# Residue replacements in a minibinder against ThiS

The target was the bacterial thiamine biosynthesis protein ThiS, possibly a single domain of it.

Target sequence: MISVRINGEQKTIEQSNVAELIEALGYAPDKVAVECNMVILGRNLWSGTTLRDGDILEIIGFVGGG

Starting binder sequence: DLSIYEIVEKLKNSSESELKFFVSRMLEELEDIPSKEELIKVLKKHKKRALKIAEIVRDSDEYSDDARDKADELLDEIEEFFEELFEAVLQ

The two are predicted to dock like this:
Amino acid sequence: MISVRINGEQKTIEQSNVAELIEALGYAPDKVAVECNMVILGRNLWSGTTLRDGDILEIIGFVGGG
Amino acid sequence: DLSIYEIVEKLKNSSESELKFFVSRMLEELEDIPSKEELIKVLKKHKKRALKIAEIVRDSDEYSDDARDKADELLDEIEEFFEELFEAVLQ
């Protein structure tokens, strides 16, 4: 298990890559952008991006009420 | 000095969930209340970052139509939000 910061909150996670994390958190992948350590990750890079202890992620939802 | 506190307060009270994720990293860079010059530099950096993220989503067909439409709206919101902040800092 590793400790990462997601959207400003410290969390302990078991997932090894960004794609697994997004799925585990229940996000719709076609509606969220991910920034890891100030680097914007396109969706095609999620499964190849290994999460490490101390990583800082911003997961930004693009879901409108309308 | 009061204008700096007002800007920090506005940033902390941002109600849009998308904008607050952009501004959280900015607030960390503002660990202490910065000088006017440092504040402007941090604001410009994070405005560029926020615009780039929204542009990537708007321009990618891997995202749903609703997400791309929301990203387009967010571009306008980012411009307006940061223009208000710049005006406050420059006053």

All structures and all changes in binding were predicted by computation, and none was checked experimentally.

## 1. R25→W/S64→Y

R25→W/S64→Y greatly reduced predicted binding relative to the starting binder, which served as the first template. In helix 2, R25 had rested against target M38 and E58, while the loop residue S64 had formed a backbone hydrogen bond with target D30. The mutant could not be placed reliably on the target. Two bulky rings may have been hard to accommodate, but their effects could not be separated.

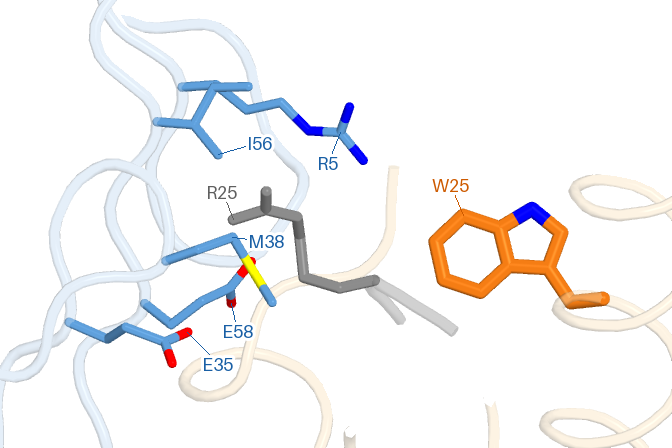
R25→W overlaid on the template's pose near target M38 and E58, with the old side chain in gray, the new one in orange and target residues in blue. Only one of the repeated predictions is pictured each time, with dashes for its possible hydrogen bonds; a bond that most other predictions lack is treated as absent in the text.

## 2. Y63→N/S64→R

Predicted binding was also sharply reduced by Y63→N/S64→R. Binder Y63 had lain against target D30, K31, V32 and R43 and hydrogen-bonded to the V32 backbone. No dependable model of the complex emerged. Asparagine is too small to cover the same surface, which may have loosened this loop's hold, although R64 could also have contributed.

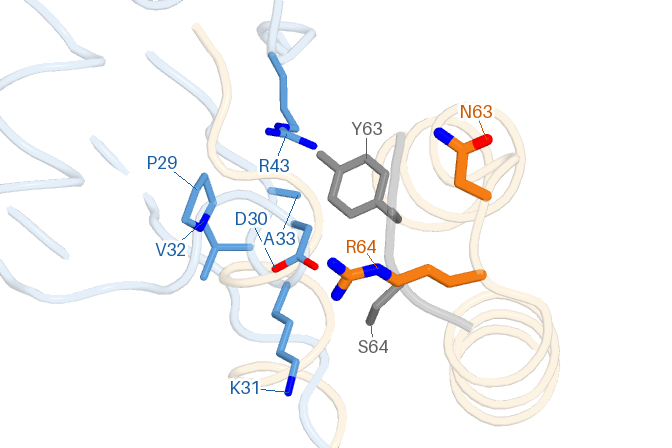
Y63→N/S64→R overlaid on the template's pose beside target D30, K31, V32 and R43.

## 3. F21→D/I56→F

F21→D/I56→F improved predicted binding, and this mutant became the template. In helix 3, I56 had touched target I40, and the larger F56 reached G42 as well. In helix 2, D21 gave up the contacts of F21 with target N7 and I60.

The binder also shifted. Helix 2 lost further contacts, including the salt bridge from E28 to target R5. In exchange, binder S3 and the backbone of I4 hydrogen-bonded to target E58, and I4 met target I60. The benefit may have come from the broader ring at 56, the new engagement of helix 1, or both.

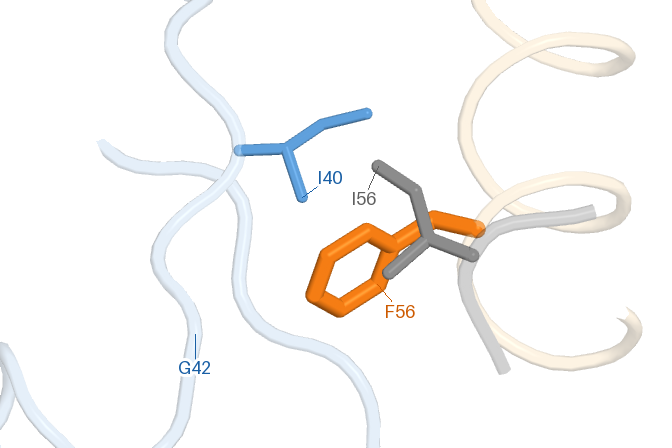
I56→F next to target I40 and G42.

## 4. Y5→E/L74→A

With Y5→E/L74→A, predicted binding was essentially unchanged, and the template was kept. Y5 in helix 1 had contacted target N7 and made a backbone hydrogen bond to E58, while L74 in helix 4 had touched target F62. Neither new residue held a contact, and binder S3 and I4 also let go. However, binder E18 hydrogen-bonded to the target G61 backbone and L19 met target I60, so helix 2 may have compensated.

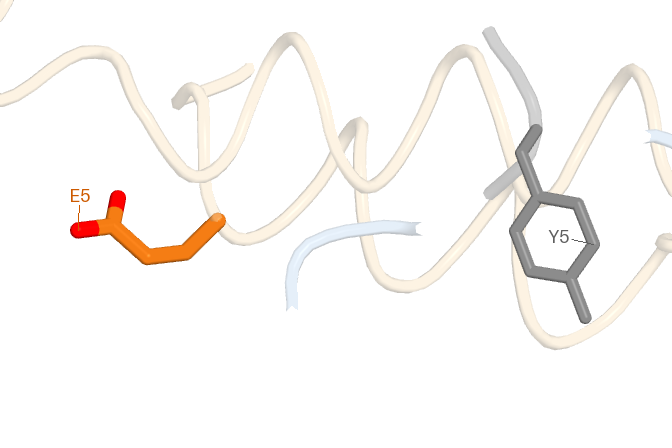
Y5→E with the template overlaid on the mutant's pose, where no target residue is near enough to be drawn.

## 5. F56→P/A67→G

F56→P/A67→G strongly reduced predicted binding. F56 had covered target I40 and G42, whereas A67 in helix 4 had only grazed target D30, K31 and F62. The mutant's position on the target was uncertain. Proline interrupts helical hydrogen bonding and glycine makes helices more flexible, so the scaffold probably suffered in addition to losing the ring.

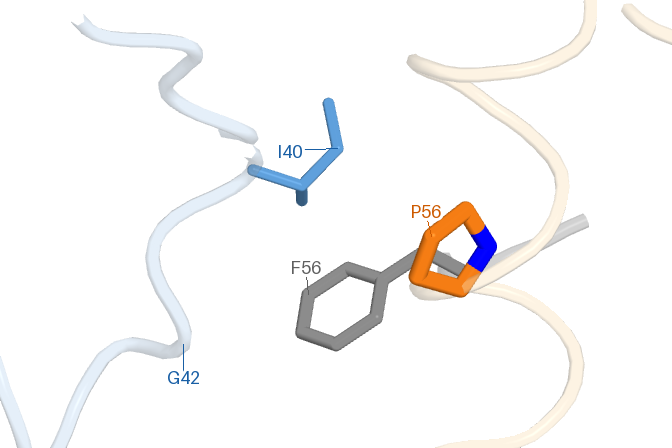
F56→P beside target I40 and G42.

## 6. S3→E/R49→K

For S3→E/R49→K, predicted binding was much reduced. Near the binder's N terminus, E3 lost the serine's hydrogen bond to target E58 and merely brushed G61. In helix 3, K49 kept the arginine's salt bridge to target E35 but not its contact with M38. Hydrogen bonds from binder I4, Y5 and K12 also disappeared. Repulsion between binder E3 and target E58 may have displaced helix 1, though the lysine could share responsibility.

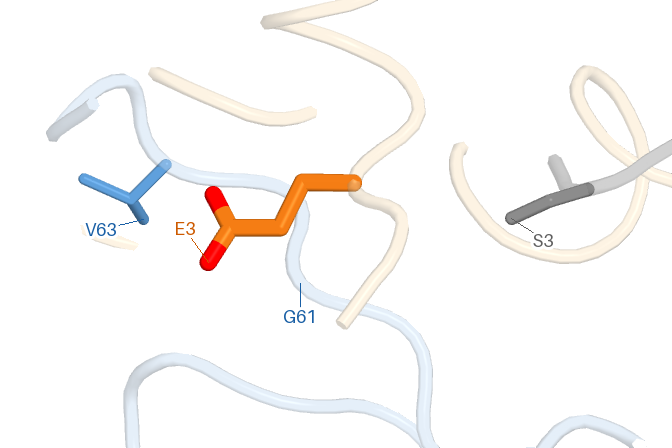
S3→E near target G61 and V63, with the template overlaid on the mutant's pose.

## 7. V57→M/A67→K

Predicted binding was reduced by V57→M/A67→K. V57 in helix 3 had touched target F62, and methionine extended to A33 and I60 as well. K67 lay more firmly against target K31 and F62 than alanine had. Yet binder I53 and A71 lost target F62, and binder Y63 moved from K31 to F62. The longer side chains may have crowded out an existing fit around that ring.

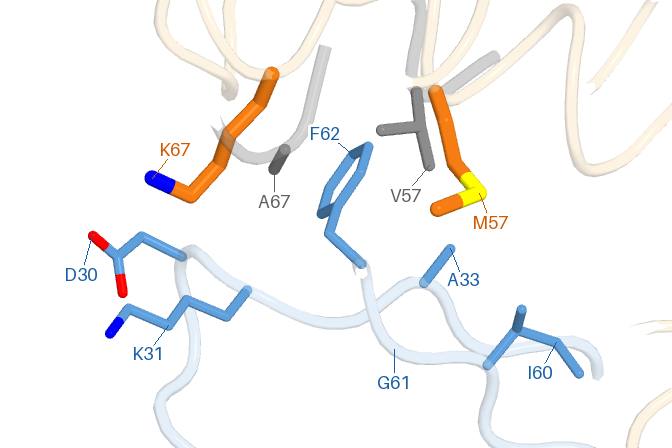
V57→M/A67→K among target K31, A33, I60 and F62.

## 8. K45→R/R49→I

K45→R/R49→I reduced predicted binding severely. Both positions lie in helix 3, where K45 had only skimmed target M38, and R49 had contacted M38 and formed a salt bridge with target E35. The mutant had no credible placement. Isoleucine cannot pair with an acidic side chain, making the lost salt bridge a likelier cause than the conservative replacement at 45.

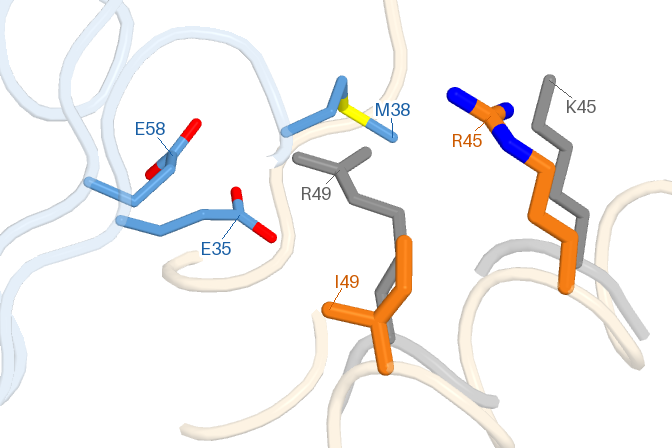
K45→R/R49→I near target E35, M38 and E58.

## 9. F56→V/S64→K

The F56→V/S64→K mutant had reduced predicted binding. V56 retained target I40 but no longer reached G42. K64 settled against target D30, which serine had only lightly touched in this template, and binder K52 gained target I40. These additions did not make up the difference, consistent with a preference for a broad side chain at 56 beside the target's glycine.

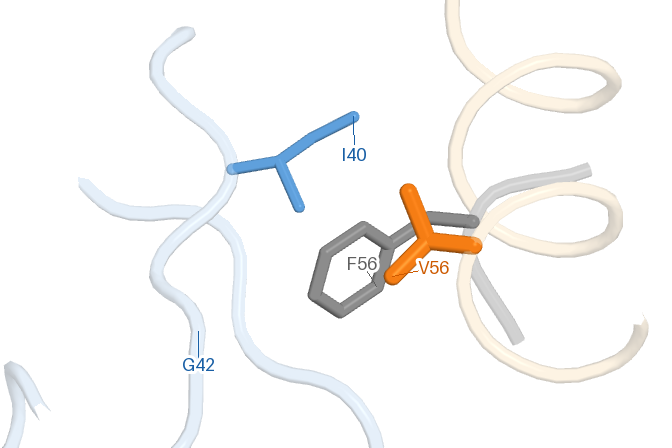
F56→V next to target I40 and G42.

## 10. Y63→R/D66→H

After Y63→R/D66→H, predicted binding was greatly reduced. Binder Y63 had spanned target D30, K31 and V32, whereas D66 in helix 4 had made only glancing contact with target V63. The complex could not be modelled with confidence. As with asparagine earlier, removing the ring at binder position 63 was the more plausible cause, although a second replacement was again present.

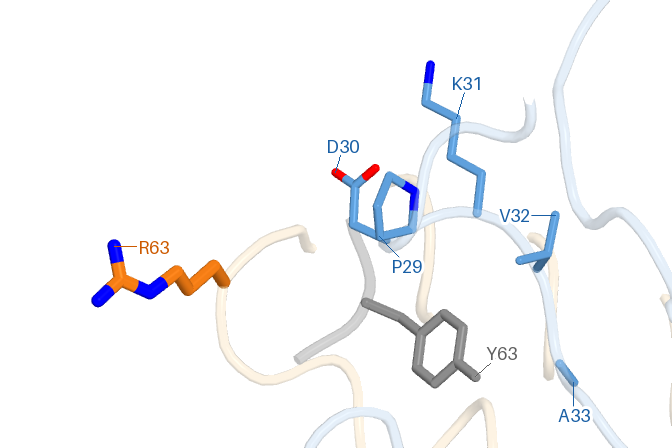
Y63→R overlaid on the template's pose beside target D30, K31 and V32.

## 11. Y5→Q/I53→V

Y5→Q/I53→V reduced predicted binding. Q5 still touched target N7 but lacked the backbone hydrogen bond to E58, and binder I4, V8 and K12 lost interactions too. In helix 3, V53 kept target I40, I60 and F62 but fell short of E35. Because the earlier mutant with glutamate at position 5 had been tolerated, the shorter side chain at 53 may have mattered, as may the loosening of helix 1 without compensation from helix 2.

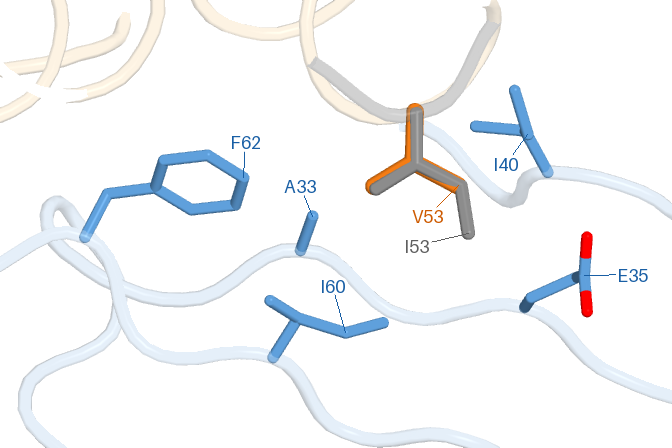
I53→V among target E35, I40, I60 and F62.

## 12. Y63→F/K70→E

Predicted binding was improved by Y63→F/K70→E, and both replacements entered the template. Binder F63 lay against target V32 and A33, giving up D30, K31 and the tyrosine's hydrogen bond to the V32 backbone. That bond was therefore dispensable here, suggesting that the ring was the useful part. In helix 4, E70 preserved the lysine's contact with target F62 and added a hydrogen bond to the target V63 backbone. Either replacement could have supplied the gain.

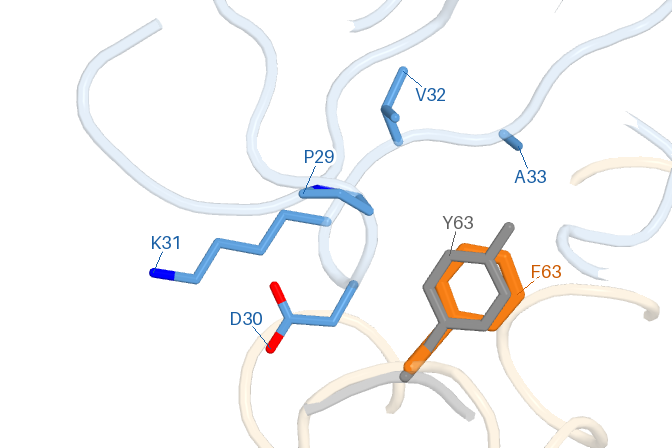
Y63→F beside target D30, K31, V32 and A33.

## 13. K45→R/L74→P

K45→R/L74→P left predicted binding much reduced. Neither lysine nor arginine at 45 held a lasting contact, and P74 lost the leucine's contact with target F62. Binder S3 and I4 released target E58, while E18, L19 and F22 of helix 2 engaged the target. A similar exchange had been tolerated with alanine at 74, so distortion of helix 4 by proline was a plausible explanation.

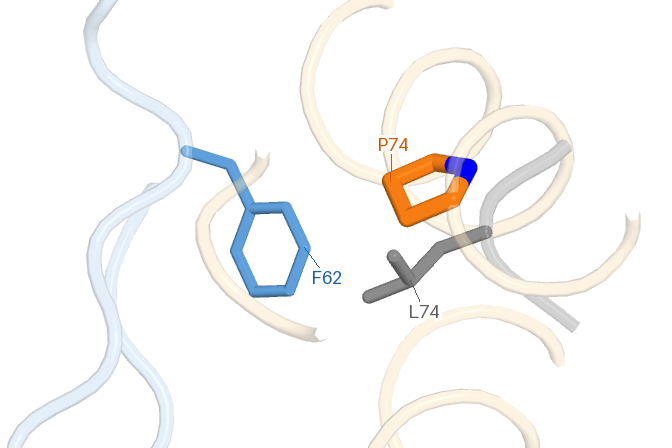
L74→P near target F62.

## 14. K45→M/L74→Q

K45→M/L74→Q left predicted binding about unchanged and was not carried forward. M45 made no persistent contact, and Q74 lost target F62. Binder S3 and I4 again released target E58, while E18 hydrogen-bonded to the target G61 backbone and L19 met target I60 and F62. Like alanine, glutamine suits a helix, supporting the inference that position 74 could lose its contact provided that the helix survived and other residues compensated.

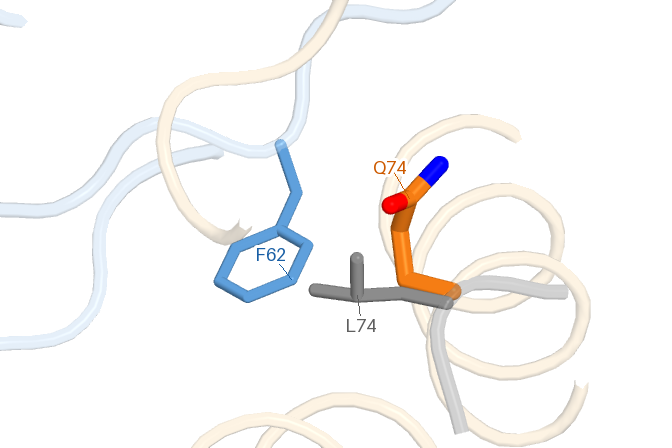
L74→Q near target F62.

## 15. K45→L/E62→D

With K45→L/E62→D, predicted binding was improved, and the mutant became the template. L45 rested against target M38, a suitable nonpolar partner that lysine had not steadily engaged. In the binder loop, the shorter D62 lost the glutamate's hydrogen bond to the target R43 backbone and only brushed D30 and R43. Meanwhile, binder R49 gained a salt bridge with target E58, and F63 regained target D30 and K31. The benefit may have arisen from the leucine, a resettled loop or these indirect gains.

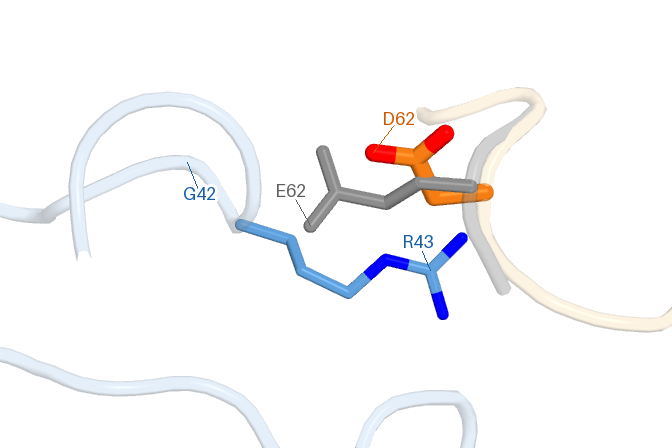
E62→D near target G42 and R43.

## 16. E18→P/H46→R

Predicted binding was sharply reduced in the E18→P/H46→R mutant. Neither E18 in helix 2 nor H46 in helix 3 had held a stable contact. P18 only grazed target I60 and G61, and R46 remained unengaged. The binder shifted, bringing F22 and R25 onto the target while I4 lost target E58 and I60. The direct contacts did not explain the loss, though proline may have altered helix 2.

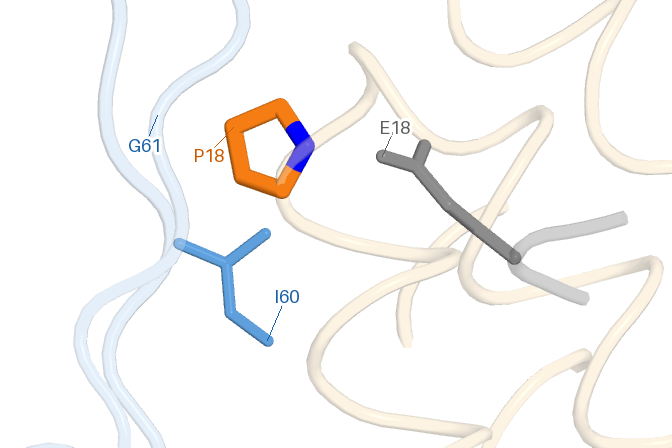
E18→P near target I60 and G61, with the template overlaid on the mutant's pose.

## 17. Y5→S/F63→R

Y5→S/F63→R greatly reduced predicted binding. Binder Y5 had contacted target N7, E58 and I60, and F63 had covered the target stretch from D30 to A33. No reliable arrangement was found without these rings. Serine may have contributed, but the result matched the other mutants that lacked an aromatic residue at 63.

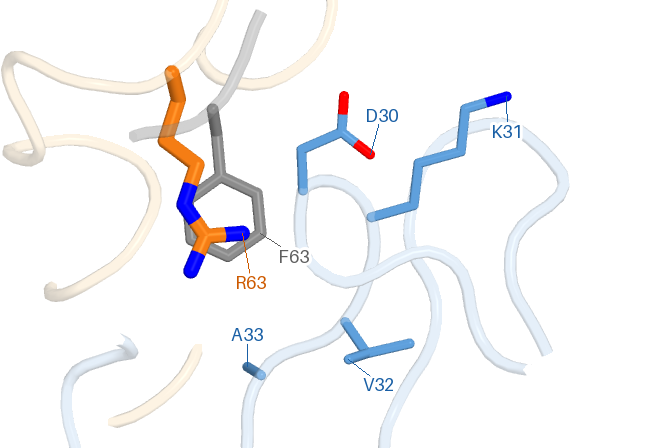
F63→R overlaid on the template's pose beside target D30, K31, V32 and A33.

## 18. I53→T/E70→L

For I53→T/E70→L, predicted binding was strongly reduced. Binder I53 had reached target E35, I40, I60 and F62, but the smaller, polar threonine retained only F62. L70 still touched target F62 and V63 but could not reproduce the glutamate's hydrogen bond. The salt bridge from binder R49 to target E58 also disappeared. Poorer filling of the nonpolar patch and the lost polar bonds probably both counted.

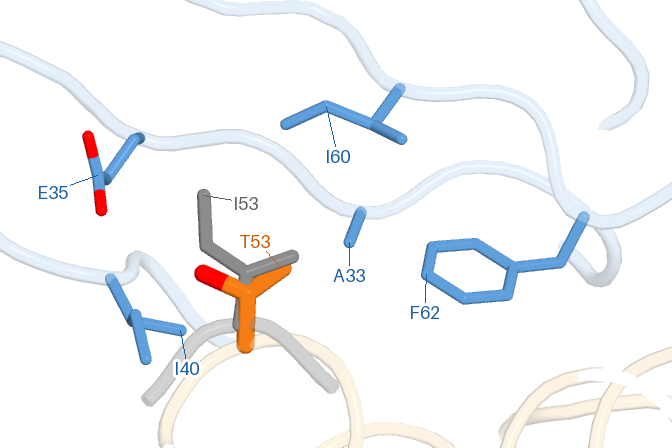
I53→T among target E35, I40, I60 and F62.

## 19. R49→E/I53→V

R49→E/I53→V reduced predicted binding by a wide margin. Binder R49 had formed salt bridges with target E35 and E58, whereas E49 kept only the M38 contact and placed a negative charge near E35. V53 lost target E35 and I60, and binder I4 and Y5 also left I60. The loss exceeded that of the earlier V53 mutant, consistent with added charge repulsion, although the template and partner replacement differed.

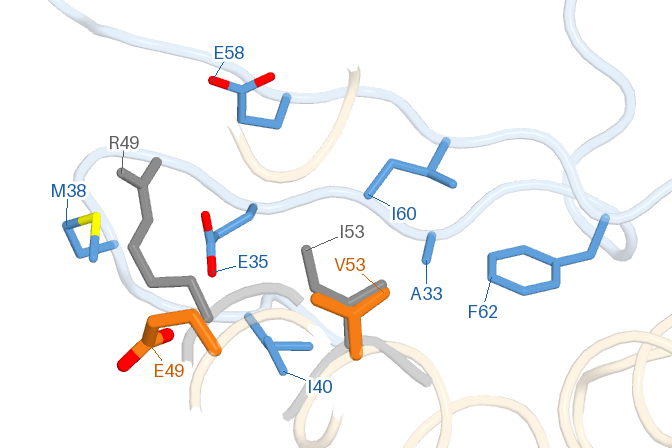
R49→E/I53→V near target E35, M38, I40, E58, I60 and F62.

## Final design and the target's preferences

The best design was mutant 15, carrying F21→D/K45→L/I56→F/E62→D/Y63→F/K70→E. Its predicted binding was greatly improved over the start, and its interface was modelled with confidence.

Final binder sequence: DLSIYEIVEKLKNSSESELKDFVSRMLEELEDIPSKEELIKVLKLHKKRALKIAEFVRDSDDFSDDARDEADELLDEIEEFFEELFEAVLQ

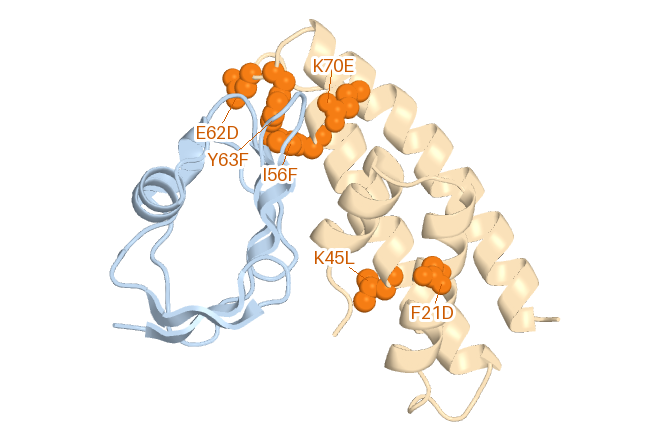
The final complex, with the target in pale blue, the binder in pale orange and side chains that differ from the start as orange spheres.

The predictions favored a binder that covered the nonpolar surface of target I40, I60 and F62, with isoleucine at 53 and phenylalanine at 56, supported by V57 and A71. Around this patch they favored an aromatic ring at 63 along target D30 to A33, arginine at 49 against target E35 and E58, leucine at 45 on target M38, and glutamate at 70 to accept a hydrogen bond from the target V63 backbone. In helix 1, I4, Y5, V8 and K12 held the target strand from E58 to G61, although helix 2 could sometimes substitute. Position 74 tolerated alanine and glutamine.

The predictions disfavored proline in the helices, smaller side chains at 53 or 56, loss of the ring at 63, any tested substitute for R49, and glutamate at 3 near the target's acidic E58. Longer side chains at 57 and 67, or at 64, also accompanied reduced predicted binding. Because all replacements were made in pairs, these preferences remained inferences, best supported where several mutants agreed.